Stepwise edits to a 67-residue minibinder for a bacterial ThuA-like domain-containing protein

The target is a ThuA-like domain-containing protein from Bacteria, and the sequence used may be one domain of it.

Target sequence: MARVLIVSGGWEGHNPHGVADLLKVWLEERGAHVECAREIDDFRRARDFDVVVPNWTMGEIPAEVAAELVAAVGEGVGLAGVHGGMGDAFRSCTEYQFVVGGQFVAHPGPGDRQYQVSVESGWELTEGLEDFEVRSEKYYLHVDPAIQVLAWTEFEDFGGVRMPVAWTKKWGKGLVFYCSIGHDLAALSLPMVKELVTRGILWASRAGDPLQGIRLR

Starting binder sequence: LEVVLRFRGLTSEDRELAIKNGFSVVSEDDENDLVDFYYYSDDDDDEDALAFVLSVVEEIRRRWRRR

A model of the two together, with the target as the first chain:
């Protein structure tokens, strides 16, 4: 049973508590134990969980709390999340951003921008998933060369640049998952997004355990 | 009892331990560093068979933590 900590707050425009409640439902349907917390200091409890979900658009994190979180991930605690809650968290904390593998820069175009997402085949997390369409914010990110891209989109208005939408990364013994889609509950609930995000959080929760699954019968 | 176990990151020694204890490899995914093991027991008591399976899992976990 995966133990998940969701730490929610920051900019209210991303409906952080609604997002947390929805993720909790999806994760519990898959047998996880989920704790929803509302204070930055709750990141200090990361070692008590298998994965931490930062859900805190913007805001500030004290250097010592960030250092504890980064160390916990290095020891095998997962870090996983979506959109601004993870990718636009703690803008002044490059140590945190280094672990995440990217950072929000802008969302060019309208908030209901229509775009295509290409899903990479051959990965555990993308098994059976297909390319899909999104109508929401289209994140432009700066990303770590070390990420493993799971899904991407093309920015026609920036020379056709391929922008990662979802990725994994390793940090010490820890596994990191990010998906840039999740501005609101509708975007998060797109079938491919829901599946990829739910898989990503649970996948990241297994970093400290070689056993990834059991099936009886 | 029939069990399929999925592991990530096992060494050759870990795989040999599982095989020695009656598991067989039923799939591998080198790109994701995954291996699936199958175990079957015709034991009358599934609880005893499951306890054995879990004891092998715990030995693999113990070796993993020491690395």

Every structure and every binding outcome described here was computed; none was measured in a laboratory.

The first step edits V4T/R61L. Introduced into the running best, which is still the starting design, the pair produces no net change in predicted binding, and it is not carried forward. Position 4 lies in the binder's first strand, where Val4 shares backbone hydrogen bonds with target Arg215; Thr4 keeps them. Position 61 lies in the second helix. Arg61 forms a salt bridge with target Asp209 and rests against Pro210, whereas Leu61 keeps only the Pro210 contact. Binder Leu5 also loses its contact with target Leu211. The contacts do not explain why these losses appear to cost nothing.

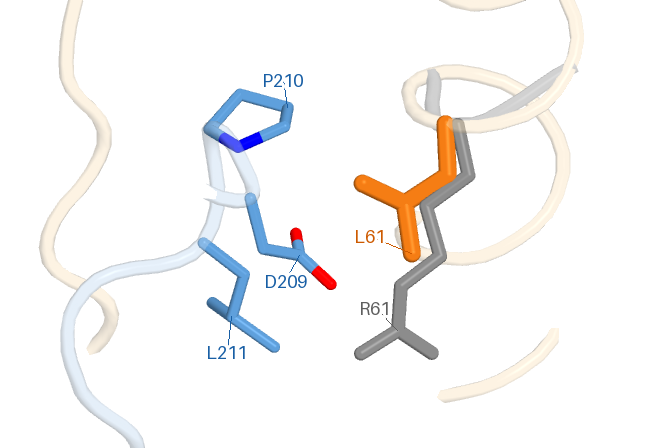
Close-up of R61L, with the old side chain in gray, the new one in orange and target residues Asp209, Pro210 and Leu211 in blue; the old binder is laid onto the new pose. Only one of the repeated predictions is pictured each time, with dashes for its possible hydrogen bonds; the text counts only contacts that most of the models share.

The next step edits V4I/R6Q/E31T. Judged against the running best, this variant's predicted hold on the target is far firmer, and it becomes the new running best. In the first strand, Ile4 keeps the backbone pairing with target Arg215 and adds side-chain contact with it. Gln6 keeps the backbone bonds to Gln212 and Gly213 but gives up Arg6's side-chain contact with Gln212. In a loop, Thr31 touches target Trp123, which Glu31 did not reach. Nearby, binder Asn32 now bonds to the backbone of Gly122, Asp33 forms a salt bridge with Lys170, and Arg8 reaches Trp203. The broader set of contacts probably helps, but the three edits cannot be separated.

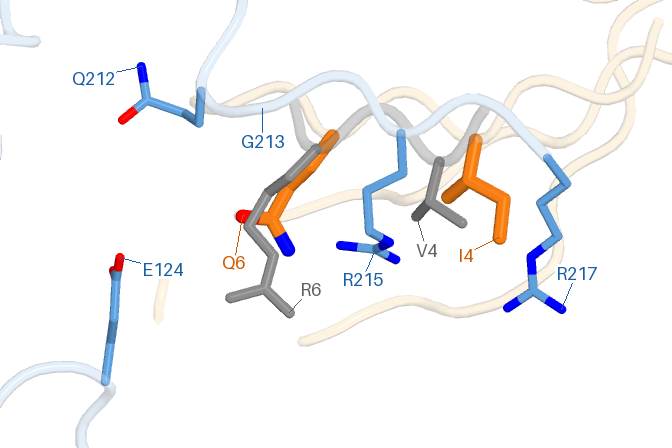
Close-up of V4I and R6Q with target residues Glu124, Gln212, Gly213, Arg215 and Arg217.

The F7L/S27D variant follows. It is dropped, as it is predicted to bind the target far worse. Phe7, in the first strand, lies against target Pro210 and Leu211; Leu7 keeps Leu211 only. Position 27, in the second strand, has no steady target contact before or after. Binder Glu2 gains a salt bridge with Arg217, but Arg8 loses Trp203, and the backbones of Trp64 and Arg65 lose their hydrogen bonds to Lys173. A plausible reason is that leucine, smaller and not aromatic, covers less of the Pro210–Leu211 surface, though S27D came along with it.

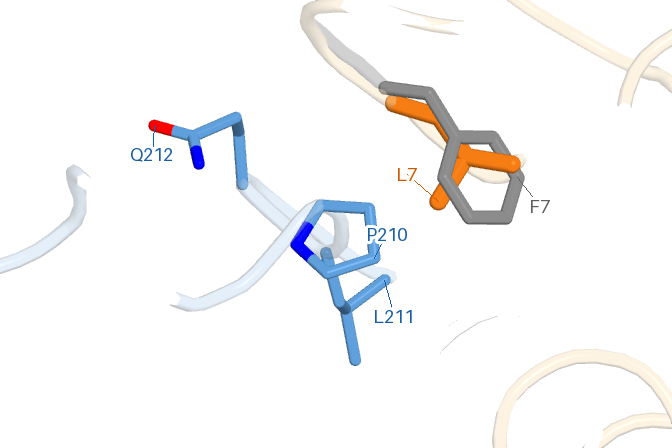
Close-up of F7L with target residues Pro210, Leu211 and Gln212.

The next step edits L1V/I4D/L50Q. One would expect this variant, compared with the running best, to bind the target more weakly, so it is set aside. Asp4 keeps the backbone bonds to target Arg215 and gains a salt bridge with Arg217, but loses Ile4's side-chain contact with Arg215. At the start of the first strand, Leu1 and Val1 are both marginal, near Leu216 and Arg217 respectively. In the second helix, Gln50 makes fuller contact with Leu216 than Leu50 did. Elsewhere, Arg8 loses Trp203 and Asp33 loses its salt bridge with Lys170. The new charge pair apparently does not make up for what is lost, and no single edit can be blamed.

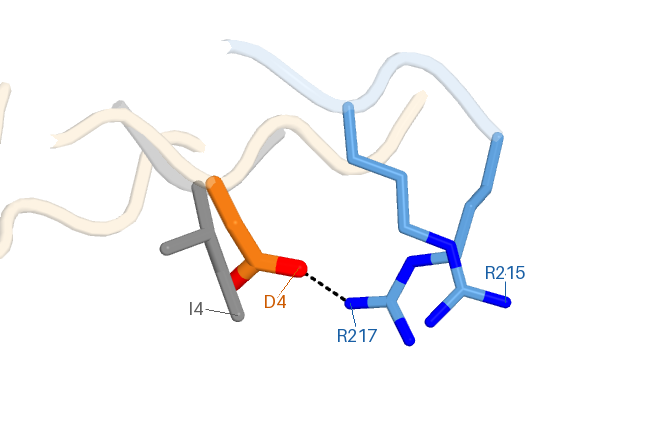
Close-up of I4D with target residues Arg215 and Arg217; the old binder is laid onto the new pose.

The next step edits E2F/R8K/V57S. Predicted affinity for the target after these edits: greatly reduced, and the running best stands. In it, Glu2 pairs with Arg217 through the backbone, and Val57, in the second helix, touches Leu211. Arg8 does much more: a salt bridge with target Glu124, backbone bonds to Pro210, a hydrogen bond to Gln212, and contact with Trp203 and Gln212. The variant's placement on the target is too uncertain for its new contacts to be read. Lysine keeps the positive charge but has a smaller hydrogen-bonding group than arginine, so it may not replace Arg8 fully; the other two edits could equally be responsible.

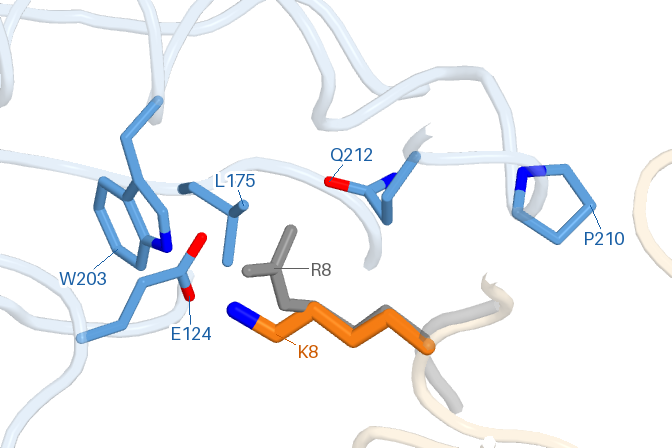
Close-up of R8K with target residues Glu124, Leu175, Trp203, Pro210 and Gln212; the variant is laid onto the earlier design's pose.

The next step makes one edit, W64Y, in the second helix. Introduced into the running best, it produces a gain in predicted binding to the target and is carried forward. Trp64 lies against target Pro210 while its backbone bonds to Lys173. Tyr64 gives up that backbone bond, but its side chain bonds to the backbone of Ala207 and touches both Gly208 and Pro210. Tyrosine likely suits this loop because it joins an aromatic ring to a polar hydroxyl.

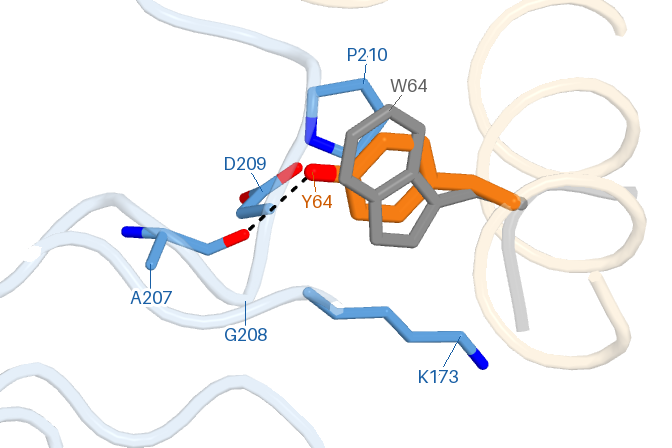
Close-up of W64Y with target residues Lys173, Ala207, Gly208, Asp209 and Pro210.

The next step edits A18P/L54M. Judged against the running best, this variant's predicted hold on the target is firmer, and both edits are kept. Position 18, in the first helix, has no steady contact with the target as either alanine or proline. Position 54, in the second helix, makes only marginal contact with target Ile214 as either leucine or methionine. The one new contact is elsewhere, a salt bridge between binder Asp36 and target Arg215. That may contribute, but the edited side chains themselves do not explain the gain.

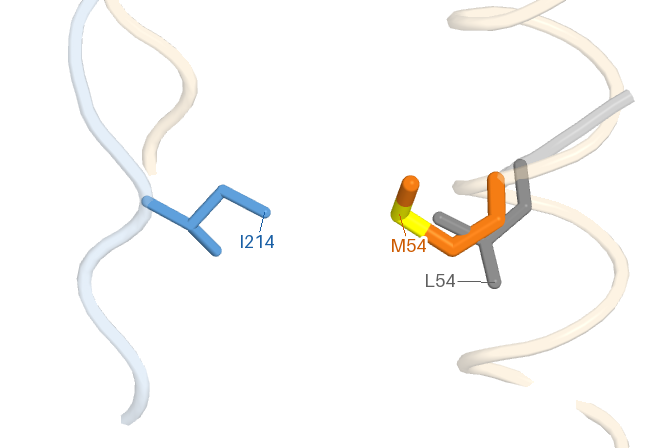
Close-up of L54M with target residue Ile214.

The V57I variant comes next. It brings no gain and no loss in predicted binding, so Val57 stays. Both side chains, in the second helix, touch target Leu211. Isoleucine is slightly larger than valine but just as greasy, which probably explains why the exchange makes so little difference.

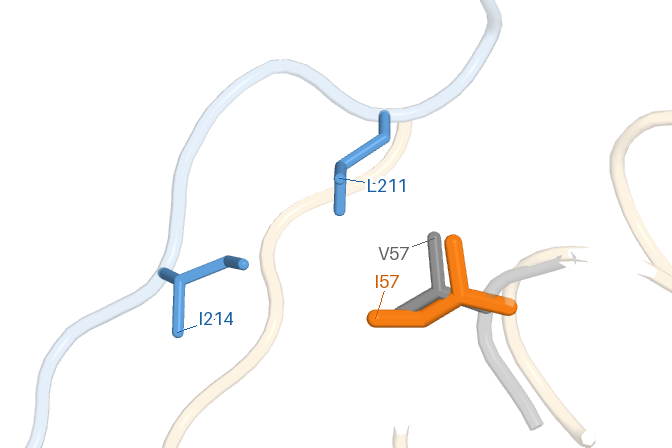
Close-up of V57I with target residues Leu211 and Ile214.

The next step edits L17Y/I60M. One would expect this variant, compared with the running best, to bind the target more tightly, and it becomes the new running best. Position 17, in the first helix, has no steady target contact before or after the edit. Position 60, in the second helix, only grazes target Pro210 as either isoleucine or methionine. The contacts therefore offer no explanation, and the two edits cannot be told apart.

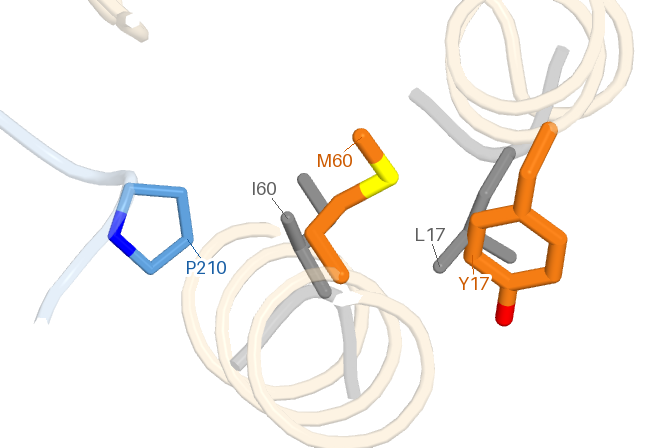
Close-up of L17Y and I60M with target residue Pro210.

The next step edits R8K/Y64Q. Predicted affinity for the target after these edits: greatly reduced, and neither is kept. Arg8 still has its salt bridge with Glu124, its backbone bonds to Pro210 and its hydrogen bond to Gln212, despite sitting near the like-charged target Arg206. Tyr64 bonds to the backbone of Ala207 and covers Gly208 and Pro210. The variant again has no reliable placement, so its contacts cannot be compared. Glutamine is polar but lacks tyrosine's aromatic ring, which may matter beside Pro210. R8K has now appeared in two strongly weakened variants, each time with other edits, so suspicion falls on it without proof.

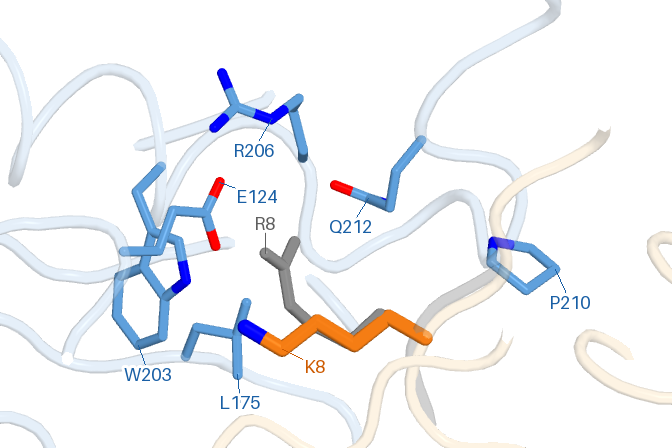
Close-up of R8K with target residues Glu124, Leu175, Trp203, Arg206, Pro210 and Gln212; the variant is laid onto the earlier design's pose.

The next step edits E2Y/L10V. Introduced into the running best, the pair produces a loss in predicted binding to the target and is not carried forward. Glu2, in the first strand, pairs with target Arg217 through the backbone, lies against it and forms a salt bridge with it. Tyr2 keeps the first two contacts but not the salt bridge. In a loop, Leu10's slight contact with Pro210 disappears with Val10. Losing the negative charge opposite Arg217 is the likelier cause, although L10V is not ruled out.

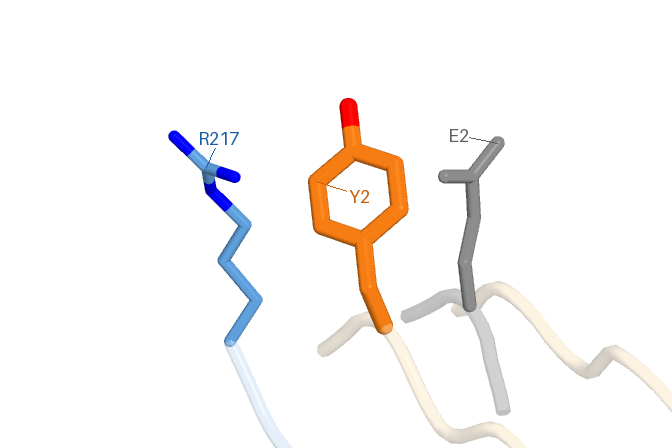
Close-up of E2Y with target residue Arg217.

The next step makes one edit, F7V. Judged against the running best, this variant's predicted hold on the target is far looser, and Phe7 stays. Val7 still touches target Pro210 but no longer Leu211. Some contacts appear elsewhere, including one between binder Gln6 and target Gln212 and a backbone pairing of Arg66 with Gly208. Others vanish: Asp33's salt bridge with Lys170, Arg61's contact with Pro210, and Tyr64's bond to the backbone of Ala207. Valine is probably too small to cover the surface that the phenylalanine ring spans.

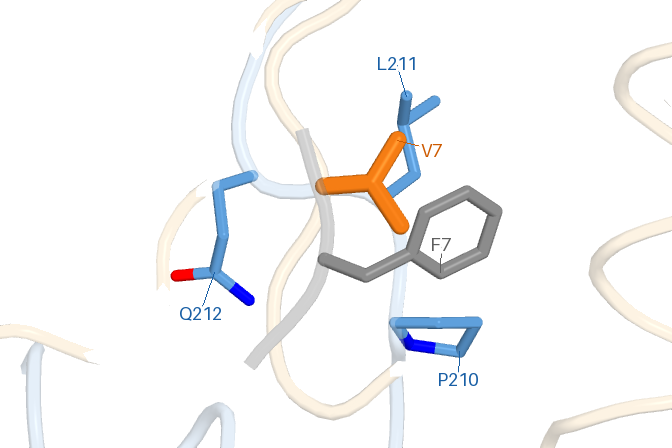
Close-up of F7V with target residues Pro210, Leu211 and Gln212.

The L5P variant is next. It is dropped, as it is predicted to bind the target far worse. Leu5, in the first strand, sits firmly against target Leu211 and Ile214, while Pro5 only skims Leu211, Gly213 and Ile214. Binder Gln6 gains contact with Gln212, but the backbones of Arg65 and Arg67 lose their hydrogen bonds to Lys173. Proline is a poor fit for a strand and offers less greasy surface than leucine, which likely accounts for the loss.

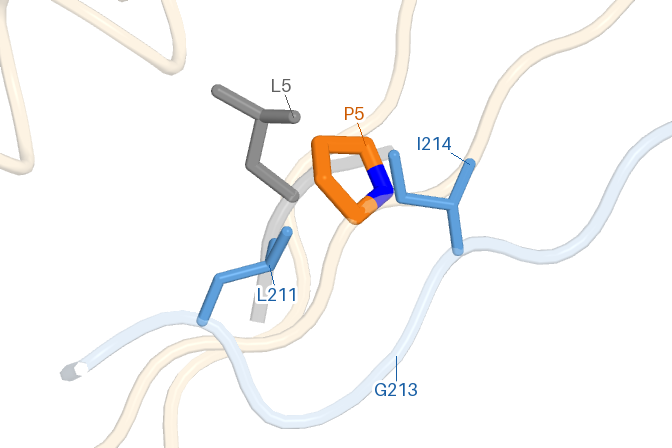
Close-up of L5P with target residues Leu211, Gly213 and Ile214.

The next step edits L1Y/T31W/M60I. One would expect this variant, compared with the running best, to bind the target far more weakly, and it is not kept. In the running best, Thr31 touches target Trp123 from its loop, while Leu1 and Met60 make only slight contact with Arg217 and Pro210. The variant has no dependable placement, so its contacts cannot be judged. Tryptophan is much bulkier than threonine and may not fit beside Trp123, but the three edits cannot be separated.

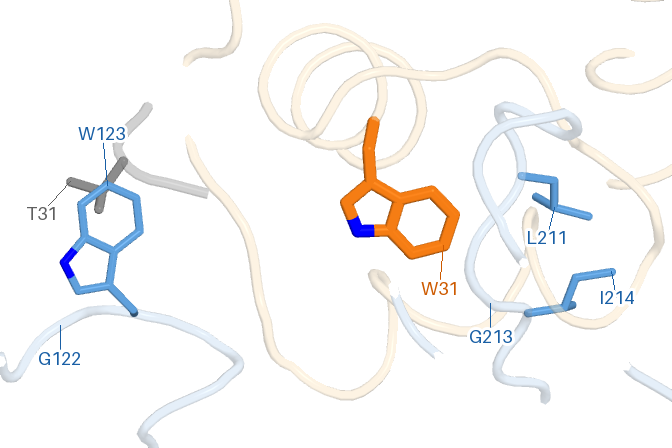
Close-up of T31W with target residues Gly122, Trp123, Leu211, Gly213 and Ile214; the variant is laid onto the earlier design's pose.

The next step makes one edit, R61L. Predicted affinity for the target after it: greatly reduced, so Arg61 stays. Leu61 keeps the contact with target Pro210 but loses the salt bridge with Asp209. Glu2's salt bridge with Arg217 also goes, as do the contacts of Leu5 and Val57 with Leu211, while Gln6 gains contact with Gln212. Loss of the positive charge facing Asp209 is a likely cause. The same edit appeared neutral in the starting design, but there it came with V4T and in a different background, so its cost seems to depend on context.

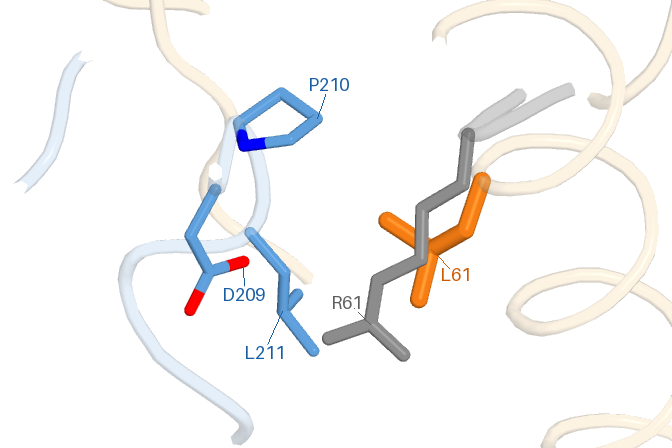
Close-up of R61L with target residues Asp209, Pro210 and Leu211.

The best design overall is the one that entered this R61L comparison. It carries V4I, R6Q, L17Y, A18P, E31T, L54M, I60M and W64Y, and is predicted to bind far better than the starting design.

Best design sequence: LEVILQFRGLTSEDREYPIKNGFSVVSEDDTNDLVDFYYYSDDDDDEDALAFVMSVVEEMRRRYRRR

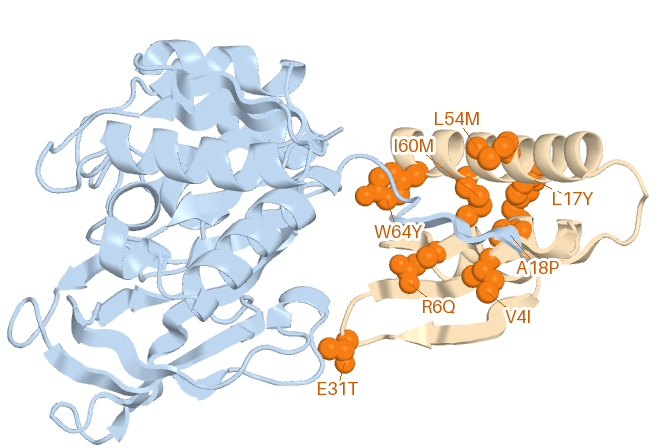
The whole complex of the best design, with the target in pale blue, the binder in pale orange and the side chains that differ from the start as orange spheres.

Taken together, the predictions favor a binder whose first strand pairs with the target's stretch from Pro210 to Arg217 and whose second helix covers the loop from Ala207 to Leu211. Position 7 calls for a large aromatic side chain: phenylalanine covers Pro210 and Leu211, and both smaller replacements fared far worse, valine as a lone edit. Position 5 wants leucine in the strand, not proline. Position 61 favors arginine facing Asp209, at least in the improved background. Position 64 favors tyrosine over tryptophan, while glutamine remains doubtful because it was tried only alongside R8K.

Other lessons are less certain because edits came together. Arginine at position 8, facing Glu124 and Gln212, looks worth keeping, and a negative charge at position 2 appears to suit Arg217. A greasy, branched side chain at position 4 looks better than an acidic one, and a small threonine at position 31 looks safer than tryptophan. Position 57 accepts valine or isoleucine equally well. The gains that came with edits at positions 17, 18, 54 and 60 remain unexplained by contacts, so they offer no clear chemical rule. Above all, the predictions advise against shrinking the aromatic side chain at position 7, breaking the first strand with proline, or giving up the charge that faces Asp209.